The target was a DUF1203 domain-containing protein, possibly just one domain of it.

Target sequence: MTTPHPSTLRSTYLVHGTDPDQLETLRRSRIDHHGLPVQPFKDAAGDWPLRCCLADSRPGEMLAIIGWSPFPWNGAYRMSGPVVIHADGCPTAPNGALPPAFQERRQILRCYDGSHLQIYDLAVLVEPGDGLGAALDAIFADPRVELVQSFNVLAGCWSFTAARH

Starting nanobody, numbered sequentially rather than by an antibody scheme: QVQLQESGGGLVQAGGSLRLSCAGSGRTSGISTMAWFRQAPGKEREFVSSIDSISGATVYRDSVKGRFTIARDNAANAVYLQMNSLKPEDTAVYYCAARDYLEDRRYWGQGTQVTVSS

Predicted starting complex, target first:
Amino acid sequence: MTTPHPSTLRSTYLVHGTDPDQLETLRRSRIDHHGLPVQPFKDAAGDWPLRCCLADSRPGEMLAIIGWSPFPWNGAYRMSGPVVIHADGCPTAPNGALPPAFQERRQILRCYDGSHLQIYDLAVLVEPGDGLGAALDAIFADPRVELVQSFNVLAGCWSFTAARH
Amino acid sequence: QVQLQESGGGLVQAGGSLRLSCAGSGRTSGISTMAWFRQAPGKEREFVSSIDSISGATVYRDSVKGRFTIARDNAANAVYLQMNSLKPEDTAVYYCAARDYLEDRRYWGQGTQVTVSS
């Protein structure tokens, strides 16, 4: 194993937005995960948090609010809720790293094992100043963890998935 | 790692039918989508159909809608493409694809030739 370079920073996990293939299927079918029609709208103000690229929208973009489940499996712990996406396709995808803008966000992290069950003793509220990256590093130090879902605290919306790498 | 193997291709007269199969093996617990693509000589690979492995939603390229049906056998970790009313323009190598969301990776089969004679 060679010495890591700063430009090749890696962690024990990958950060994901919406699955691009599931999302493309949804864009083509025009039916979301709640069975409802996708209704695109033009963003006037910008700054919608987009889950396809994990960035904020810019004015003039075509967006959609959709029902979405970020779980790549079925089961009792599978949850769904609203996300905002680029309606017609996202020009960029997350690169697997925690976006720097997320580092100080207030999030609830829920952790899941290889049997798709929640690991309740690892669930954590991360406050600004604690550092989301540090919290994820600590969580993935536990070998039981296969998947982490991050949620906004007050709104309750899913924000991103982290998966063991 | 996921391996995909297609079968069921061949030569068929226009108006005929074929059923393509794609068997997946290896670690499959994170497969979120399975799909069929096709590529004719000298052309770019094009989408044919997909199925969301979680929701069951299906999508078809407009030119095959009503003629092709995609289905997944969850127990067998397999996907099928029933192709009816085949036309010469359906001639192509057909590829199976699977998205592994957790690994952030798409897997491809080696392809199966479908030739529709007029």
């Amino acid at each position: 194993m060679t010495t890591p370079h700063p430009s090749t920073l890696r962690s024990t996990y990958l950060v994901h937005g919406t699955d691009p293939d599931q999302l493309e299927t949804l864009r083509r079918s025009r039916i979301d995960h709640h069975g409802l029609p996708v209704q695109p709208f033009k963003d006037a103000a910008g700054d919608w948090p987009l889950r396809c690229c994990l960035a904020d929208s810019r004015p003039g973009e075509m967006l959609a609010i959709i029902g979405w489940s970020p779980f790549p499996w079925n089961g009792a712990y599978r949850m769904s809720g609203p996300v905002v996406i680029h309606a017609d396709g996202c020009p960029t995808a997350p690169n697997g790293a925690l976006p720097p803008a997320f580092q100080e966000r207030r999030q609830i992290l829920r952790c899941y094992d290889g049997s798709h069950l929640q690991i309740y003793d690892l669930a954590v509220l991360v406050e600004p100043g604690d550092g989301l990256g540090a919290a994820l590093d600590a969580i993935f130090a536990d070998p039981r963890v296969e998947l982490v879902q991050s949620f906004n605290v007050l709104a309750g919306c899913w924000s991103f998935t982290a998966a063991r790498h | 790692q996921v391996q995909l193997q297609e079968s069921g291709g061949g030569l068929v007269q226009a108006g005929g039918s074929l059923r393509l199969s794609c068997a997946g093996s290896g670690r499959t617990s994170g497969i979120s989508t399975m799909a069929w693509f096709r590529q004719a000589p000298g052309k770019e690979r094009e989408f044919v159909s997909s199925i969301d492995s979680i929701s069951g939603a299906t999508v078809y390229r407009d030119s095959v809608k009503g003629r092709f049906t995609i289905a997944r056998d969850n127990a067998a970790n397999a996907v099928y493409l029933q192709m009816n009313s085949l036309k010469p323009e359906d001639t192509a190598v057909y590829y199976c694809a699977a998205r592994d969301y957790l690994e952030d990776r798409r897997y491809w089969g080696q392809g199966t030739q479908v030739t529709v004679s007029s």

All structures and outcomes below came from computer models, and none was checked in an experiment.

The first step was S29D, in the binder's CDR1, and it was predicted to bind far worse than the starting design. The serine had only grazed P72 in a target loop, yet with aspartate the model could not place the nanobody confidently. So faint a contact did not explain so large a loss. The starting design remained the current lead.

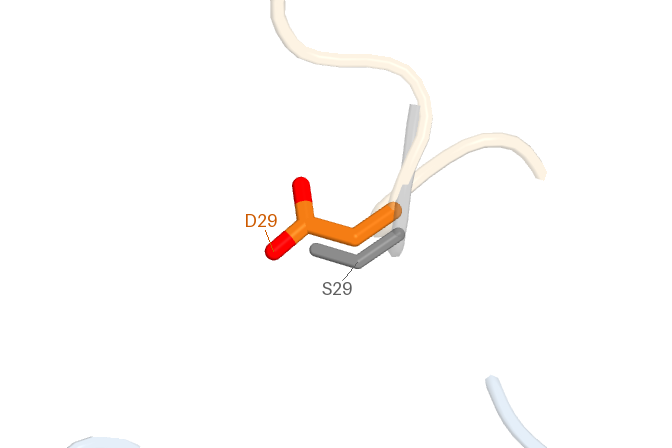
S29D is overlaid on the earlier pose, with the old side chain gray and the new one orange; target residues, blue in these close-ups, are too distant to appear here. Here and below, any dashes link polar atoms that lie close in one sampled model; the text goes by what most predictions agree on, which may be fewer bonds.

With T58G, in CDR2, predicted binding became better, and this variant took over as the current lead. The threonine had brushed the target's S29, while glycine made no lasting contact. Elsewhere, the binder's L102 gained packing against target E146, and its S32 lost packing against target Q22. Glycine allows more backbone conformations and may have let the binder settle differently, but the contacts gave no clear cause.

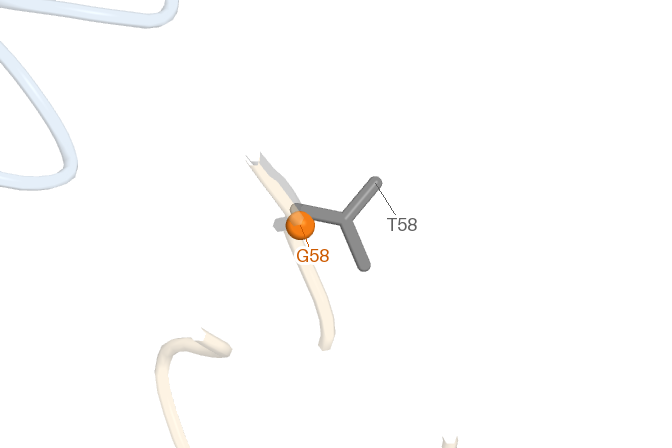
T58G is shown with no target residue near enough to draw.

R99V, in CDR3, was predicted to bind much worse and was dropped. The arginine had lain against the target's D19, P20 and D21, forming salt bridges with both aspartates. Valine is short and uncharged, and the variant had no reliable pose. This acidic patch probably needed the reach and positive charge of arginine.

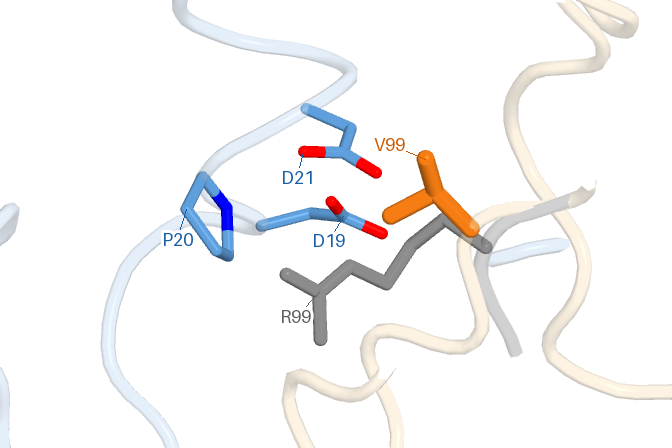
R99V is overlaid on the earlier pose beside target D19, P20 and D21.

The next step, V59H in CDR2, left predicted binding far worse than that of the current lead. The valine had rested against T25, R28 and S29 on a target helix. With histidine, no dependable binding arrangement emerged, perhaps because a larger, polar ring fitted poorly where a compact hydrophobic group had sat. The valine stayed.

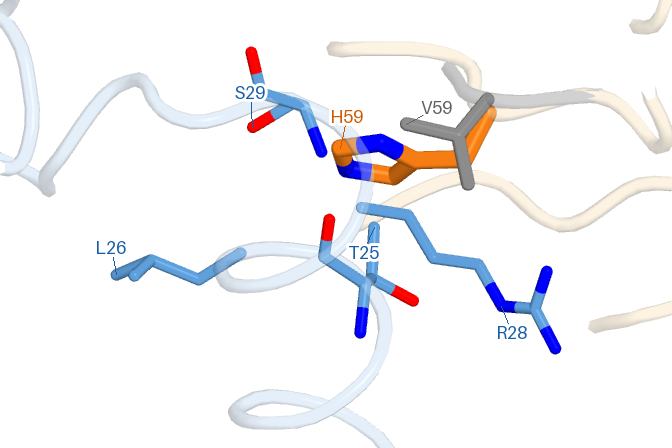
V59H is overlaid on the earlier pose near target T25, L26, R28 and S29.

Y101F, in CDR3, was predicted to bind worse and was not kept. The tyrosine had packed against the target's H16, D19, P72 and T161. It had also hydrogen-bonded to T161, to the backbone of G17 and, through its own backbone, to H16. Phenylalanine preserved the packing with H16, D19 and P72 but lost T161 and those hydrogen bonds, although the binder's S32 regained contact with target Q22. The edit removed only a hydroxyl, which suggested that this group helped seat the ring.

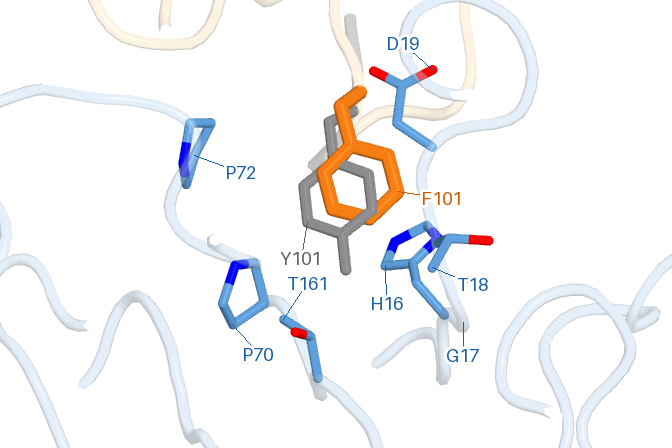
Y101F is shown among target H16, G17, T18, D19, P70, P72 and T161.

For R99Y, the model predicted far worse binding, so the current lead stood. The arginine's salt bridges to target D19 and D21 and its packing along P20 gave way to an uncertain pose. Tyrosine is large and can donate a hydrogen bond, but like valine it is neutral. Bulk alone apparently could not substitute for charge.

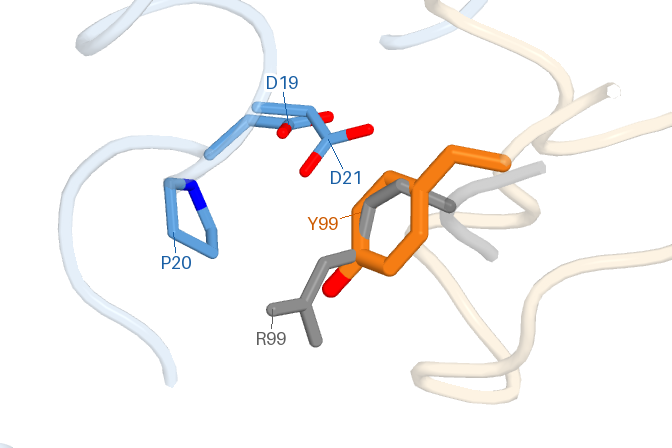
R99Y is shown beside target D19, P20 and D21.

I54H, in CDR2, was also expected to bind much worse and was set aside. The isoleucine had nestled against P72, W73 and R78 in a target loop, with its backbone hydrogen-bonded to N74. The histidine variant could not be positioned with confidence. Proline and tryptophan offer largely nonpolar surfaces, which plausibly suited a branched hydrocarbon better than a polar ring.

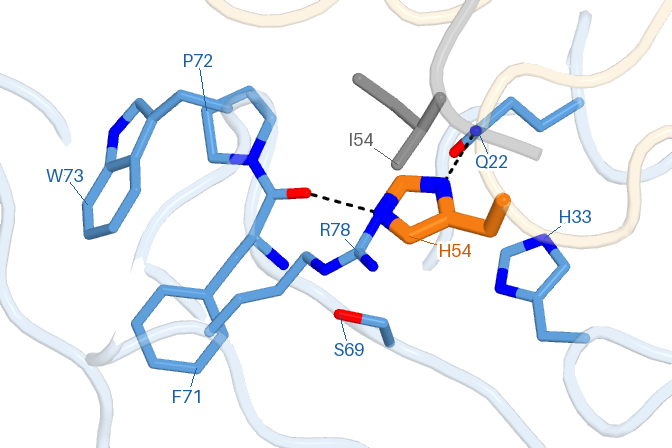
I54H is shown with target Q22, H33, S69, F71, P72, W73 and R78.

Predicted binding was far worse after D52H, another CDR2 edit, which was discarded. The aspartate had touched the target's Q22 and hydrogen-bonded to both Q22 and H33. Histidine left the model without a convincing complex. It can form hydrogen bonds too, but its larger ring probably could not reproduce the geometry of a small, negatively charged carboxylate.

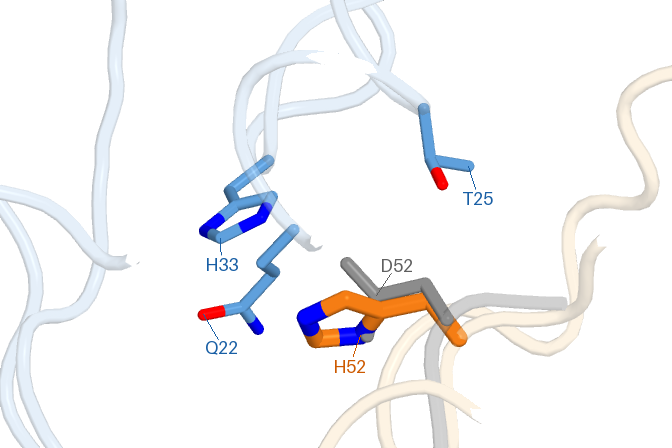
D52H is overlaid on the earlier pose near target Q22, T25 and H33.

The step R99H gave a variant predicted to bind far worse, and the arginine was retained. No trustworthy pose replaced its contacts with target D19, P20 and D21. Histidine is shorter than arginine and mostly uncharged at neutral pH. Together with valine and tyrosine, it pointed to a need for a long, reliably positive side chain here.

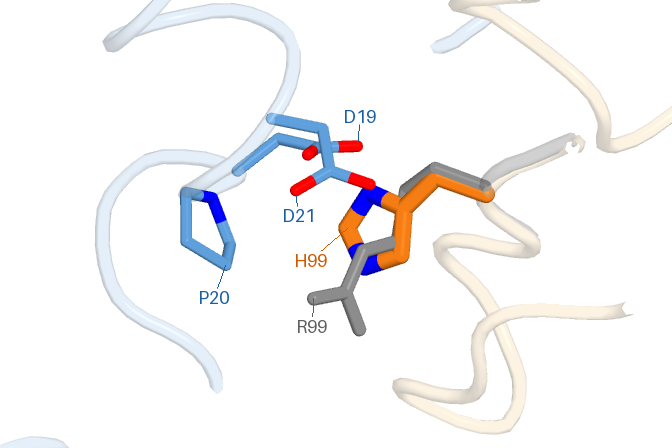
R99H is overlaid on the earlier pose beside target D19, P20 and D21.

Y101S was predicted to bind much worse than the current lead and went no further. Serine kept a hydroxyl but removed the ring that had lain against target H16, D19, P72 and T161, and the binder's placement became uncertain. Phenylalanine had cost less and still given a defined interface. The ring therefore seemed to be the main requirement, with the hydroxyl useful at its far end.

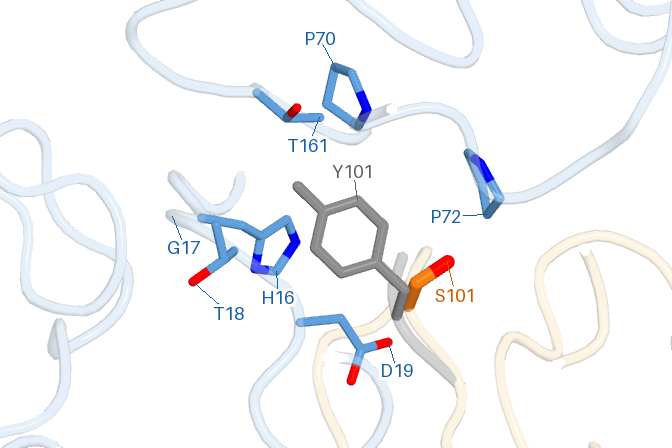
Y101S is overlaid on the earlier pose among target H16, G17, T18, D19, P70, P72 and T161.

With A57G, in CDR2, the prediction was for far worse binding, and the edit was left behind. The alanine had made only glancing contact with target T25, so the contacts hardly accounted for the loss of a reliable pose. One possibility was that another glycine, between the binder's G56 and the newly introduced G58, made the loop too flexible.

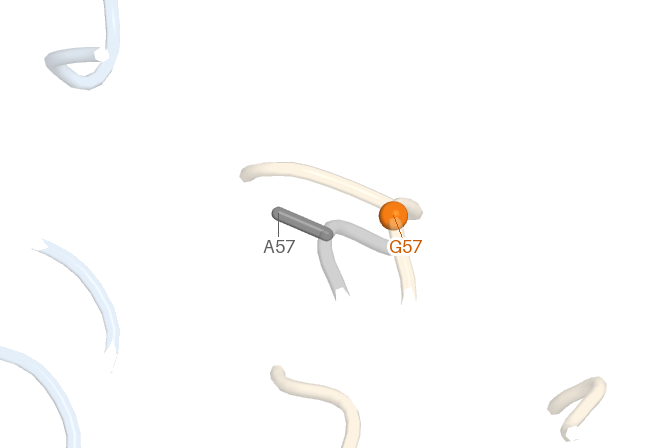
A57G is shown with no target residue within drawing range.

T33G, in CDR1, made predicted binding much worse and was not adopted. The threonine had pressed against the target's D21 and hydrogen-bonded to the backbone of Q22, near the start of a helix. Glycine has no side chain to do either job, and the model found no secure pose. A small polar anchor appeared to matter here.

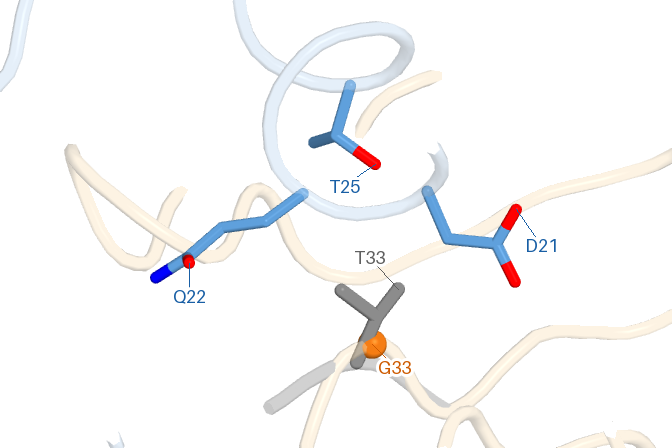
T33G is overlaid on the earlier pose near target D21, Q22 and T25.

L102F, in CDR3, was predicted to bind far better and became the current lead, with T58G carried along. The leucine had packed against the target's P72 and the strand residues E146, L147 and A163. Phenylalanine met the same partners, and its broad, flat ring may have covered them more fully. The binder's S32 also returned to target Q22.

Several hydrogen bonds disappeared in this step: from the backbone at binder position 102 to target H16, from binder D52 to target H33, and from binder Y101 to target G17 and T161. The modelled gain despite these losses suggested that good packing could outweigh them, and that those particular bonds of Y101 were not indispensable.

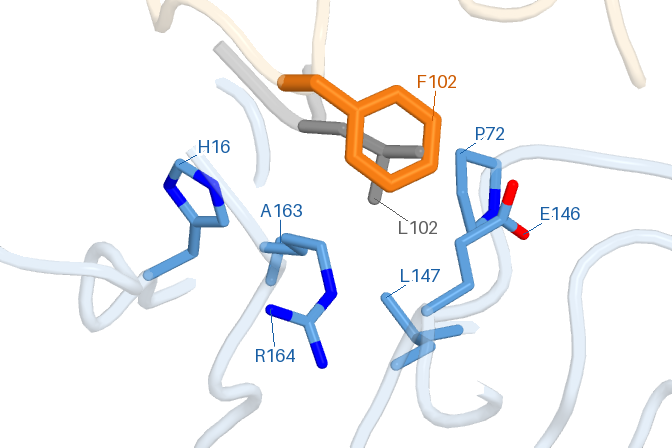
L102F is shown with target H16, P72, E146, L147, A163 and R164.

The CDR1 edit S32V led to better predicted binding and joined T58G and L102F in the current lead. The serine had hydrogen-bonded to target D19 and touched Q22. Valine gave up that bond, kept Q22 and added packing against P72. Meanwhile, the binder's R99 recovered a salt bridge to D19 seen in earlier models. The added nonpolar contact may have helped, as may the pairing of D19 with a charged partner.

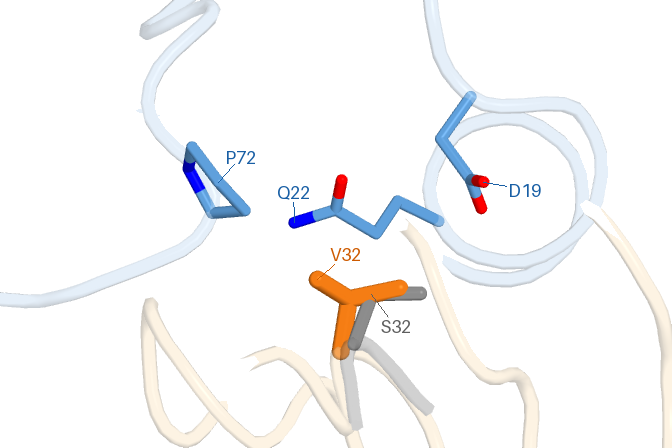
S32V is shown beside target D19, Q22 and P72.

S53A, in CDR2, left predicted binding about the same, so the current lead was unchanged. The serine had only skimmed target N74, and alanine made no persistent contact. The binder's D104 picked up packing against target L14, without an evident benefit. The serine's hydroxyl seemed to contribute little.

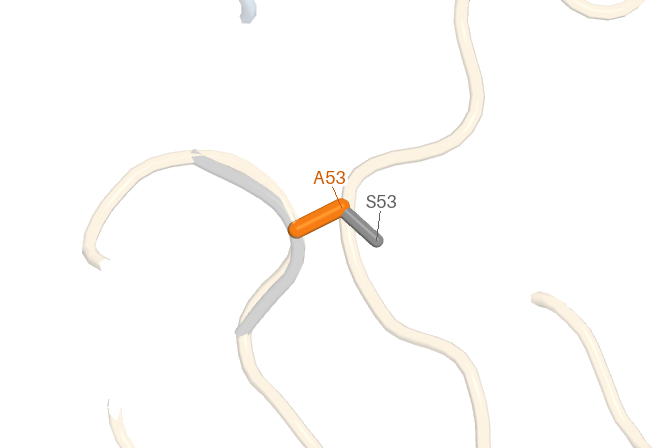
S53A is shown with no target residue close enough to appear.

The best design overall combined S32V+T58G+L102F. It was predicted to bind far better than the starting nanobody, and its interface was modelled with confidence.

Final sequence: QVQLQESGGGLVQAGGSLRLSCAGSGRTSGIVTMAWFRQAPGKEREFVSSIDSISGAGVYRDSVKGRFTIARDNAANAVYLQMNSLKPEDTAVYYCAARDYFEDRRYWGQGTQVTVSS

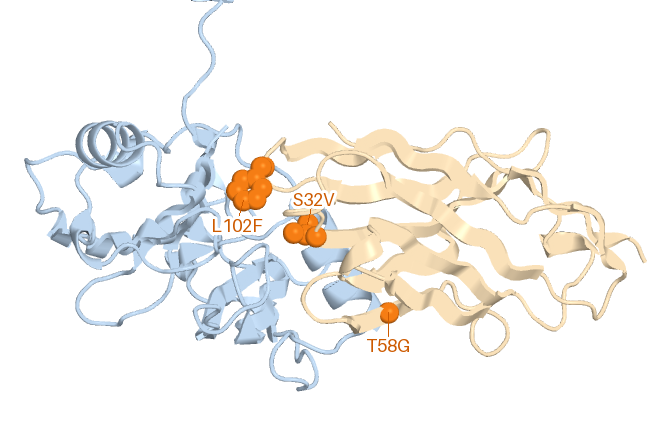
The whole final complex is shown with the target pale blue, the binder pale orange and the side chains that differ from the start as orange spheres.

Taken together, the predictions favored nonpolar side chains around the target's P72. On the binder, these were valine at 32, isoleucine at 54, which also met target W73 and R78, and aromatic rings at 101 and 102. Tyrosine was preferred at 101, against target H16 and D19, and phenylalanine at 102, against target E146, L147 and A163.

The target's acidic D19 and D21 favored positive partners, with arginine preferred to every replacement tried at binder position 99. Along the adjoining helix, the models favored compact binder residues: T33 and D52 for hydrogen bonds to target Q22, and V59 for packing against target T25, R28 and S29. Other binder residues contributed modelled contacts but were never varied: F47 with target R28, S50 with T25, D104 with H16, and the salt bridges of E103 with R10 and R106 with D21.

The predictions argued against removing the charge at binder position 99 or the ring at 101, against histidine at 52, 54 or 59, and against glycine at 33. Positions with little target contact still called for care: glycine was favored at 58 and alanine tolerated at 53, but glycine at 57 and aspartate at 29 were both predicted to bind far worse.